The target is an SgcJ/EcaC family oxidoreductase from Actinomycetes.

Target sequence: MVGLARSEAMTSCRSYAAQFAEDASYVIFMGDAMFGRAAIAQTHHEVFTRWQKGTRMAVKPVNVRMPNEFTVVVTTVGGIGTGDRIKFDKFQTFTLHRREGRWECVAFQNTEMSRRSKRAYRS

Starting nanobody, numbered sequentially along the chain: QVQLQESGGGLVQAGGSLRLSCAASERLSSFDAMGWFRQAPGREREFLAQIFWVGDGAYYAESVKDRTTISRDNAKNTVYLEMNNLNADDTGIYFCAASKGFFLRSPEDADYWGQGTQVTVSS

All structures and binding effects here are computed rather than measured, so they may be mistaken.

After W53L, the first candidate is predicted to lose affinity relative to the starting design, our current lead. Binder W53, in CDR2, has no steady target contact, and the leucine version cannot be placed reliably. Contacts don't explain this, though the tryptophan may support the loop's shape.

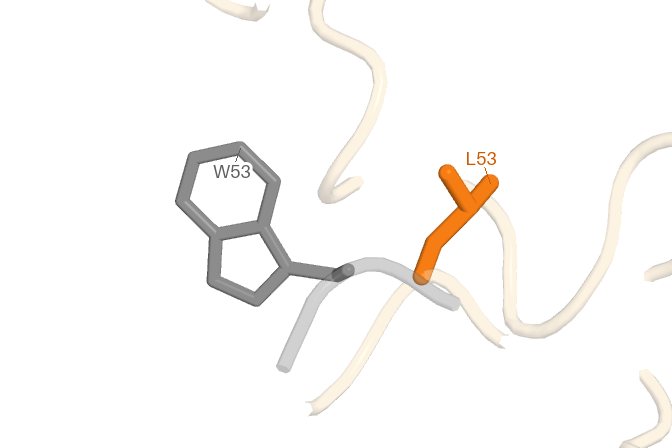
W53L, with no target residue near enough to draw; close-ups show old side chains in gray, new ones in orange and target residues in blue. Here and below, any dashes link polar atoms that lie close in one sampled model; some don't hold up in repeat predictions, and the text doesn't count them.

Honestly, the F52Y mutant looks like a step backward in predicted affinity. Binder F52, also in CDR2, rests against target V64 and M66. Tyrosine yields no trustworthy pose, perhaps because its hydroxyl suits that greasy surface poorly.

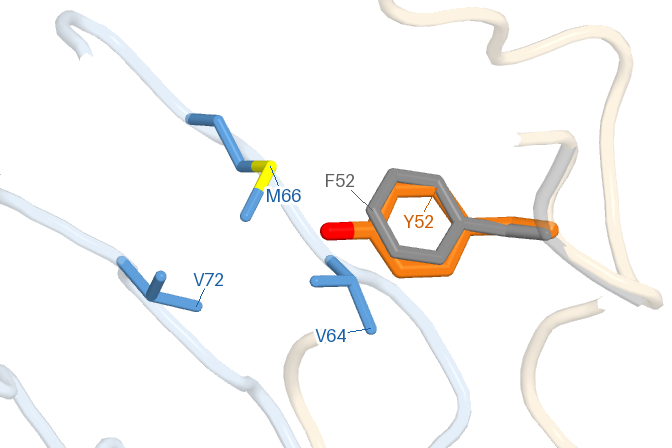
F52Y overlaid on the current lead's pose, beside target V64, M66 and V72.

Next is Y59S+D109L, and predicted affinity worsens. Binder Y59 in CDR2 leans on target M66, while D109 in CDR3 only grazes target M1 and W103. The new binding geometry is uncertain. Losing the ring could matter, but the edits can't be separated.

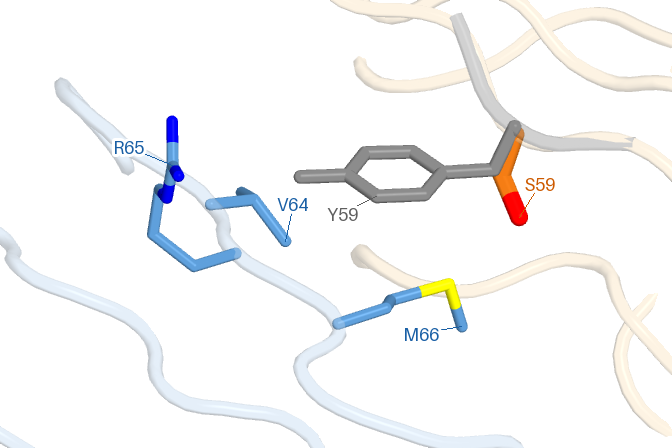
Y59S overlaid on the current lead's pose, near target V64, R65 and M66.

Against the target, the F103L variant is predicted to perform worse than the current lead. Binder F103 in CDR3 fills a hydrophobic patch made of target M66, V72, L96 and W103. Leucine finds no dependable placement, which suggests that hydrophobicity alone doesn't ensure a fit.

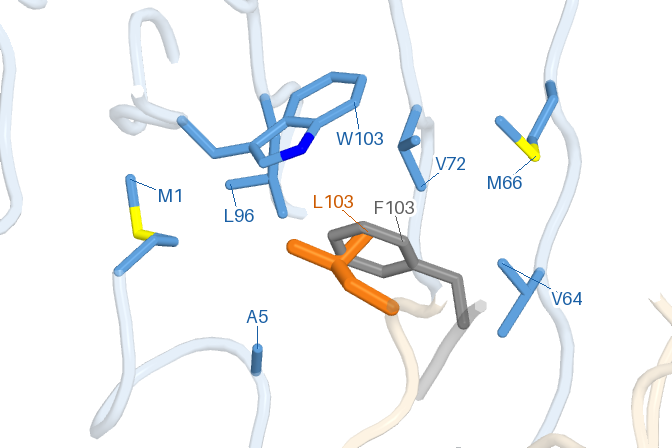
F103L among target residues including M66, V72, L96 and W103.

The modelled grip of the Y59D+S99F variant loosens. A carboxylate replaces the ring lying on target M66, and a bulky ring replaces a CDR3 serine that just brushes target M1. Either could be disruptive, and the pose is too uncertain to say which.

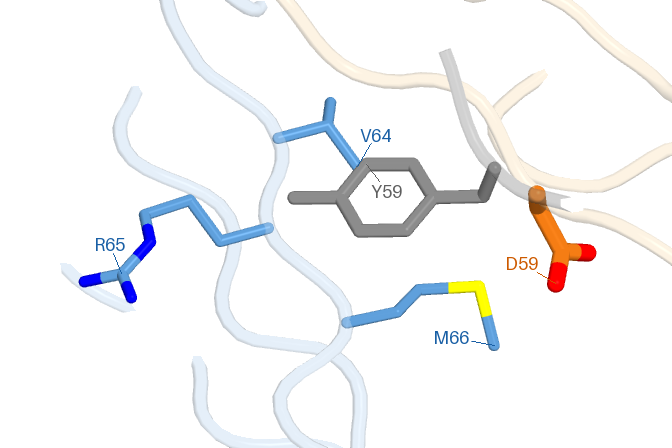
Y59D beside target V64, R65 and M66.

The F52N+F103V variant, modelled with the target, is seemingly a weaker binder. It removes two rings that cover target M66 and its hydrophobic neighbours. No convincing pose emerges, and neither edit can be blamed individually.

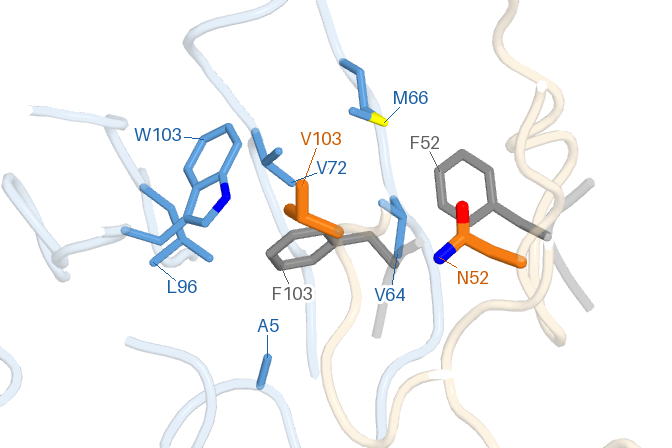
F52N+F103V with target V64, M66, V72, L96 and W103.

After F102L+D111E, expect a loss in affinity relative to the current lead. In CDR3, binder F102 nestles among target A5, V59, P61, V74 and T76, and D111 forms a salt bridge with target R6. The complex becomes poorly defined, possibly because leucine covers less surface or glutamate reaches differently.

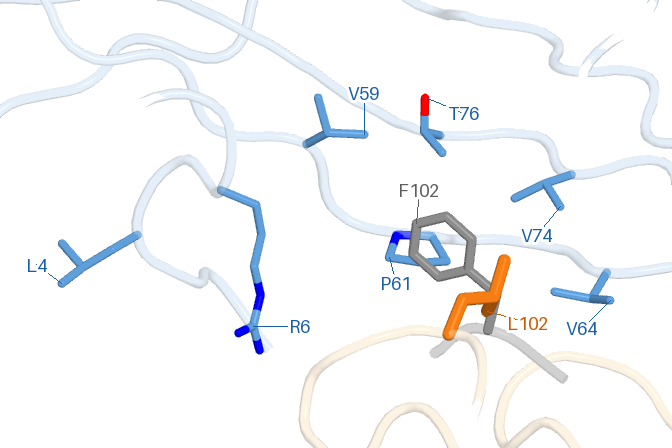
F102L near target V59, P61, V64, V74 and T76.

The R105K mutant looks like a setback in computed affinity. Binder R105 in CDR3 lies against target M66 and pairs with target E69. Lysine keeps the charge but gives no reliable pose, so charge alone apparently doesn't account for arginine's fit.

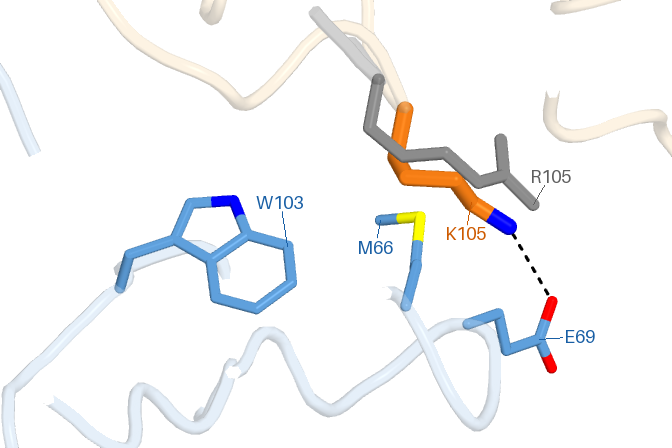
R105K with target M66, E69 and W103.

With Y59F+R105I, predicted affinity drops. Both binder positions originally touch target M66. The edits remove a hydroxyl and the salt bridge to target E69, and without a credible pose their effects remain tangled.

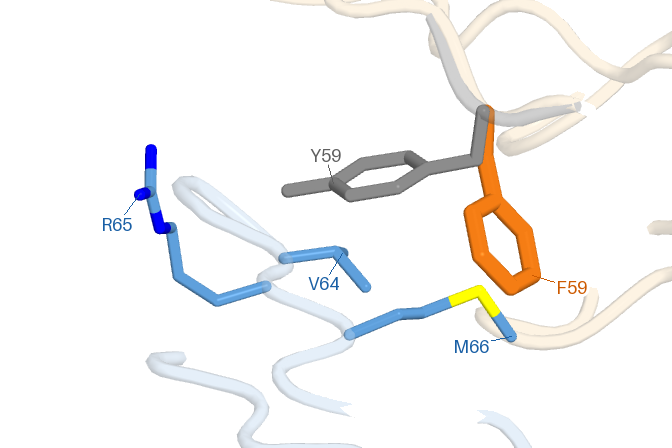
Y59F overlaid on the current lead's pose, near target V64, R65 and M66.

The D32F+V54K variant is expected to perform worse than the current lead. Binder D32 in CDR1 skims target P61, and V54 in CDR2 sits on target P61 and V62. Lysine may be unwelcome on that nonpolar stretch, but the placement is unresolved and the added phenylalanine could also be responsible.

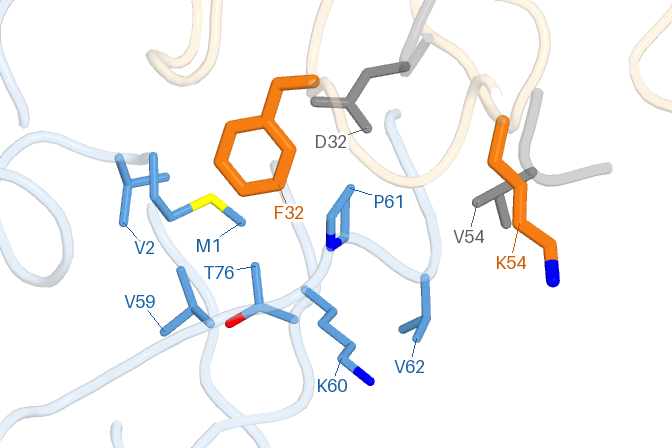
D32F+V54K near target residues including V59, K60, P61 and V62.

The predicted grip of the V54Y+F103V variant tightens, making it the current lead. Binder Y54 keeps valine's contacts with target P61 and V62, reaches N63, and makes a backbone-to-backbone hydrogen bond with target V64. The smaller V103 retains target V72 and W103.

The pose shifts too: binder F52 gains target R65, F102 leaves target T76, and D111 loses its bridge to target R6. Closer pairing with the target strand plausibly outweighs these losses, although neither edit is tested alone.

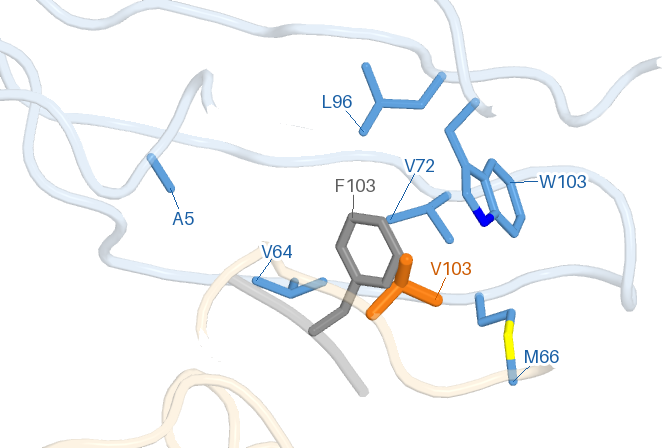
F103V among target residues including M66, V72, L96 and W103.

Modelled in complex, the G55F+S106E variant seems a far weaker binder. Binder G55 in CDR2 hardly meets target V62 and N63, while S106 in CDR3 hydrogen-bonds to target R98. Glutamate might seem a natural partner for that arginine, yet no clear pose results. Replacing glycine could strain the loop, but the cause isn't isolated.

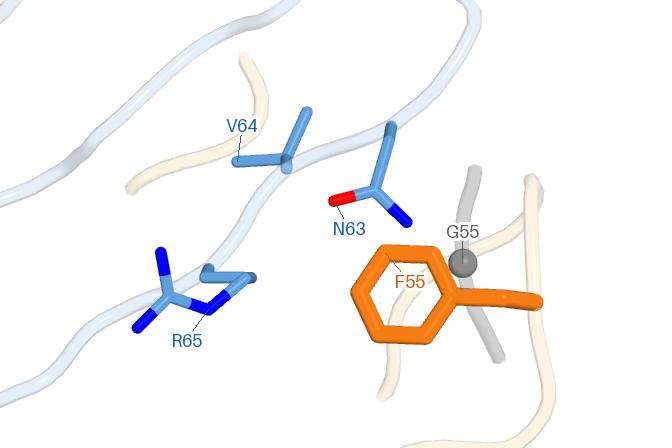
G55F overlaid on the current lead's pose, beside target N63, V64 and R65.

After R105T, the binder is predicted to gain affinity, and this candidate becomes the current lead. Threonine stays on target M66 but gives up the salt bridge to target E69. In the shifted pose, binder Y54 settles against target V64, while Y59 meets target N68 and moves its hydrogen bond from the backbone of M66 to that of E69. Binder V103 loses target V72, and S106 loses its bond to target R98.

A short side chain may let CDR2 seat better. The earlier lysine and isoleucine edits were made on the starting design, so they aren't direct comparisons.

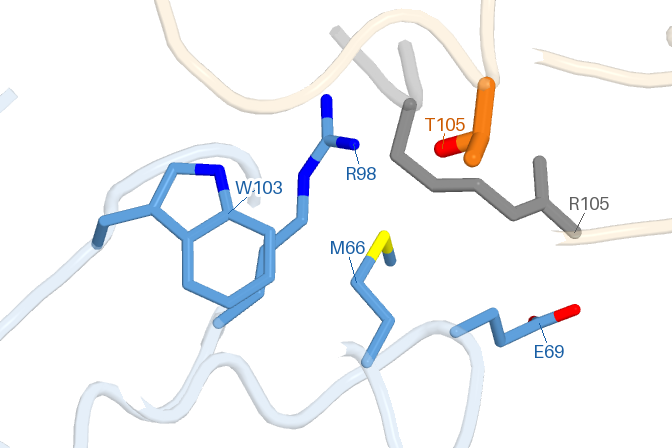
R105T with target M66, E69, R98 and W103.

Honestly, the F52N mutant looks like a big step backward in predicted affinity. Phenylalanine spans target V64, R65 and M66, whereas asparagine reaches only V64. Binder V103 regains target V72, but Y54 loses its backbone hydrogen bond and Y59 comes off target N68 and E69. Taken with F52Y, this suggests that a plain nonpolar ring anchors CDR2.

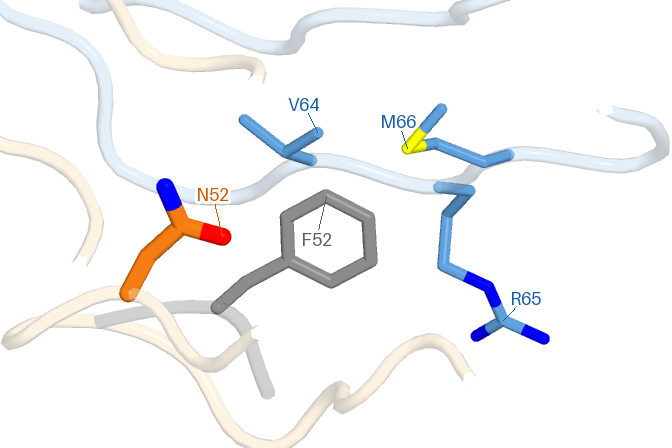
F52N against target V64, R65 and M66.

For Y54I, computed affinity worsens. Isoleucine still touches target P61 through V64, but the pose moves and the backbone hydrogen bond to V64 disappears. Since either residue has the backbone atoms for that bond, tyrosine probably helps by positioning the loop.

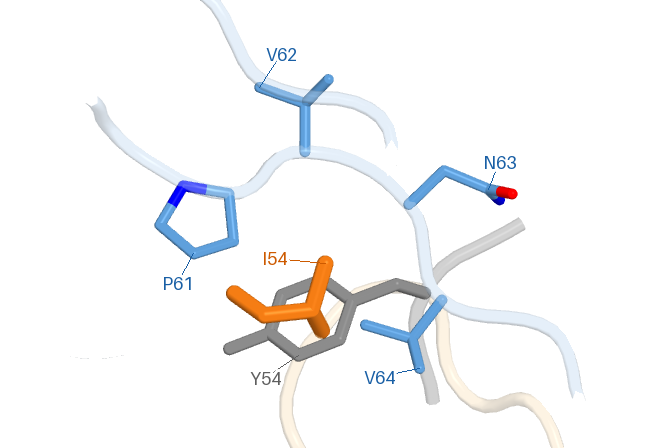
Y54I along target P61, V62, N63 and V64.

Against the target, the V103G variant is predicted to do worse than the current lead. Valine's packing against target M66 and W103 gives way to a backbone hydrogen bond with W103. As the binder shifts, F52 trades target R65 for V72, F102 gains target L4 and L96, and Y54 loses target V62 and N63. The valine side chain may help hold both loops in register.

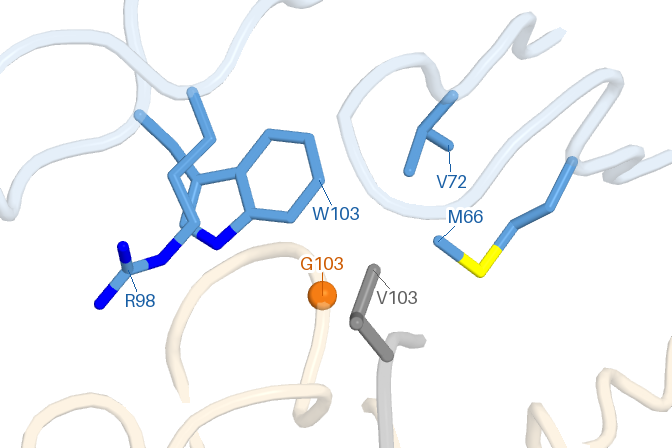
V103G with target M66, V72, R98 and W103.

The modelled grip of the F102W variant loosens sharply. Phenylalanine touches target P61, V64 and V74. Tryptophan leaves V64 and spreads onto target L4, A5, V59, T76, F94 and L96, and binder V103 picks up target V72. However, binder F52 loses target R65, and Y54 loses both its packing and its hydrogen bond with target V64. The bigger ring apparently buys its contacts at CDR2's expense.

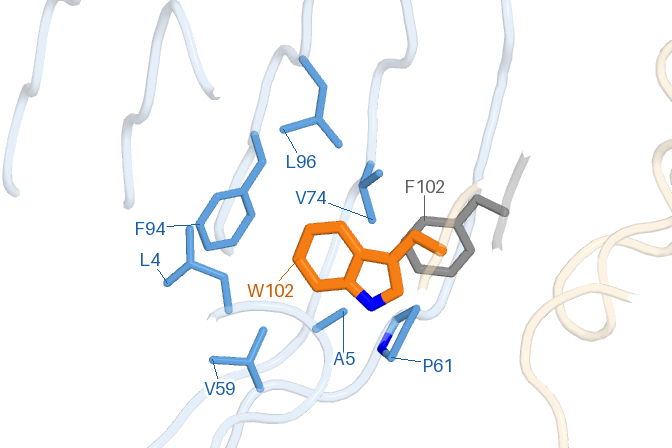
F102W among target L4, A5, V59, P61, V74, F94 and L96.

The S106R variant, modelled with the target, is seemingly a stronger binder and becomes the current lead. Binder S106 has no steady contact by now, whereas arginine lies against target R98. That brings two positive charges together. Arginines can stack their flat ends, which might offset the repulsion, but the contacts don't fully explain the gain.

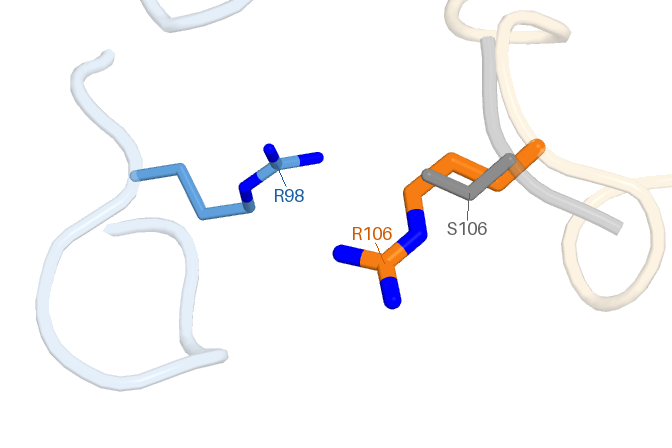
S106R beside target R98.

The best design overall carries V54Y+F103V+R105T+S106R. Its predicted binding is far better than the starting design's, with moderate confidence in the interface.

Final sequence: QVQLQESGGGLVQAGGSLRLSCAASERLSSFDAMGWFRQAPGREREFLAQIFWYGDGAYYAESVKDRTTISRDNAKNTVYLEMNNLNADDTGIYFCAASKGFVLTRPEDADYWGQGTQVTVSS

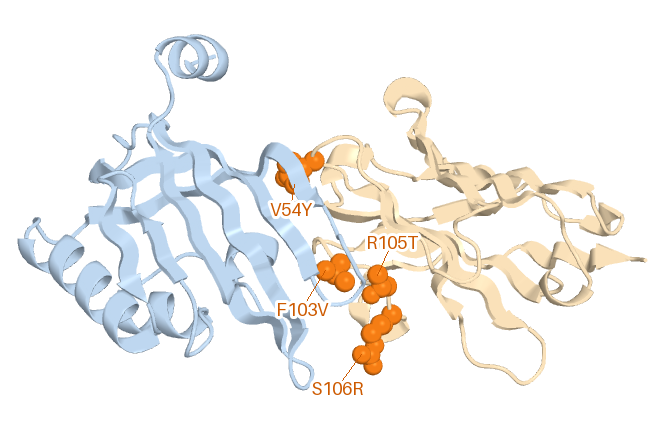
The final complex, with the target pale blue, the binder pale orange and side chains that differ from the start as orange spheres.

For this target, the predictions favor a binder that follows the strand from target P61 to R65 and covers neighbouring M66. In CDR2, that means phenylalanine at 52 over target V64 to M66, tyrosine at 54 with its backbone bonded to target V64, and tyrosine at 59 reaching target N68 and the E69 backbone. Tryptophan at 53 seems worth keeping despite its lack of steady contact.

In CDR3, they favor phenylalanine at 102 against target A5, P61, V64 and V74, and, alongside Y54, a compact valine at 103 on target M66 and W103. A short threonine at 105 suits target M66, and arginine at 106 adds packing against target R98.

The things to avoid are polar groups at 52, isoleucine at 54, tryptophan at 102 and glycine at 103. The starting salt bridges to target R6 and E69 appear dispensable, while extra contacts that pull CDR2 off the target strand are predicted to cost more than they bring.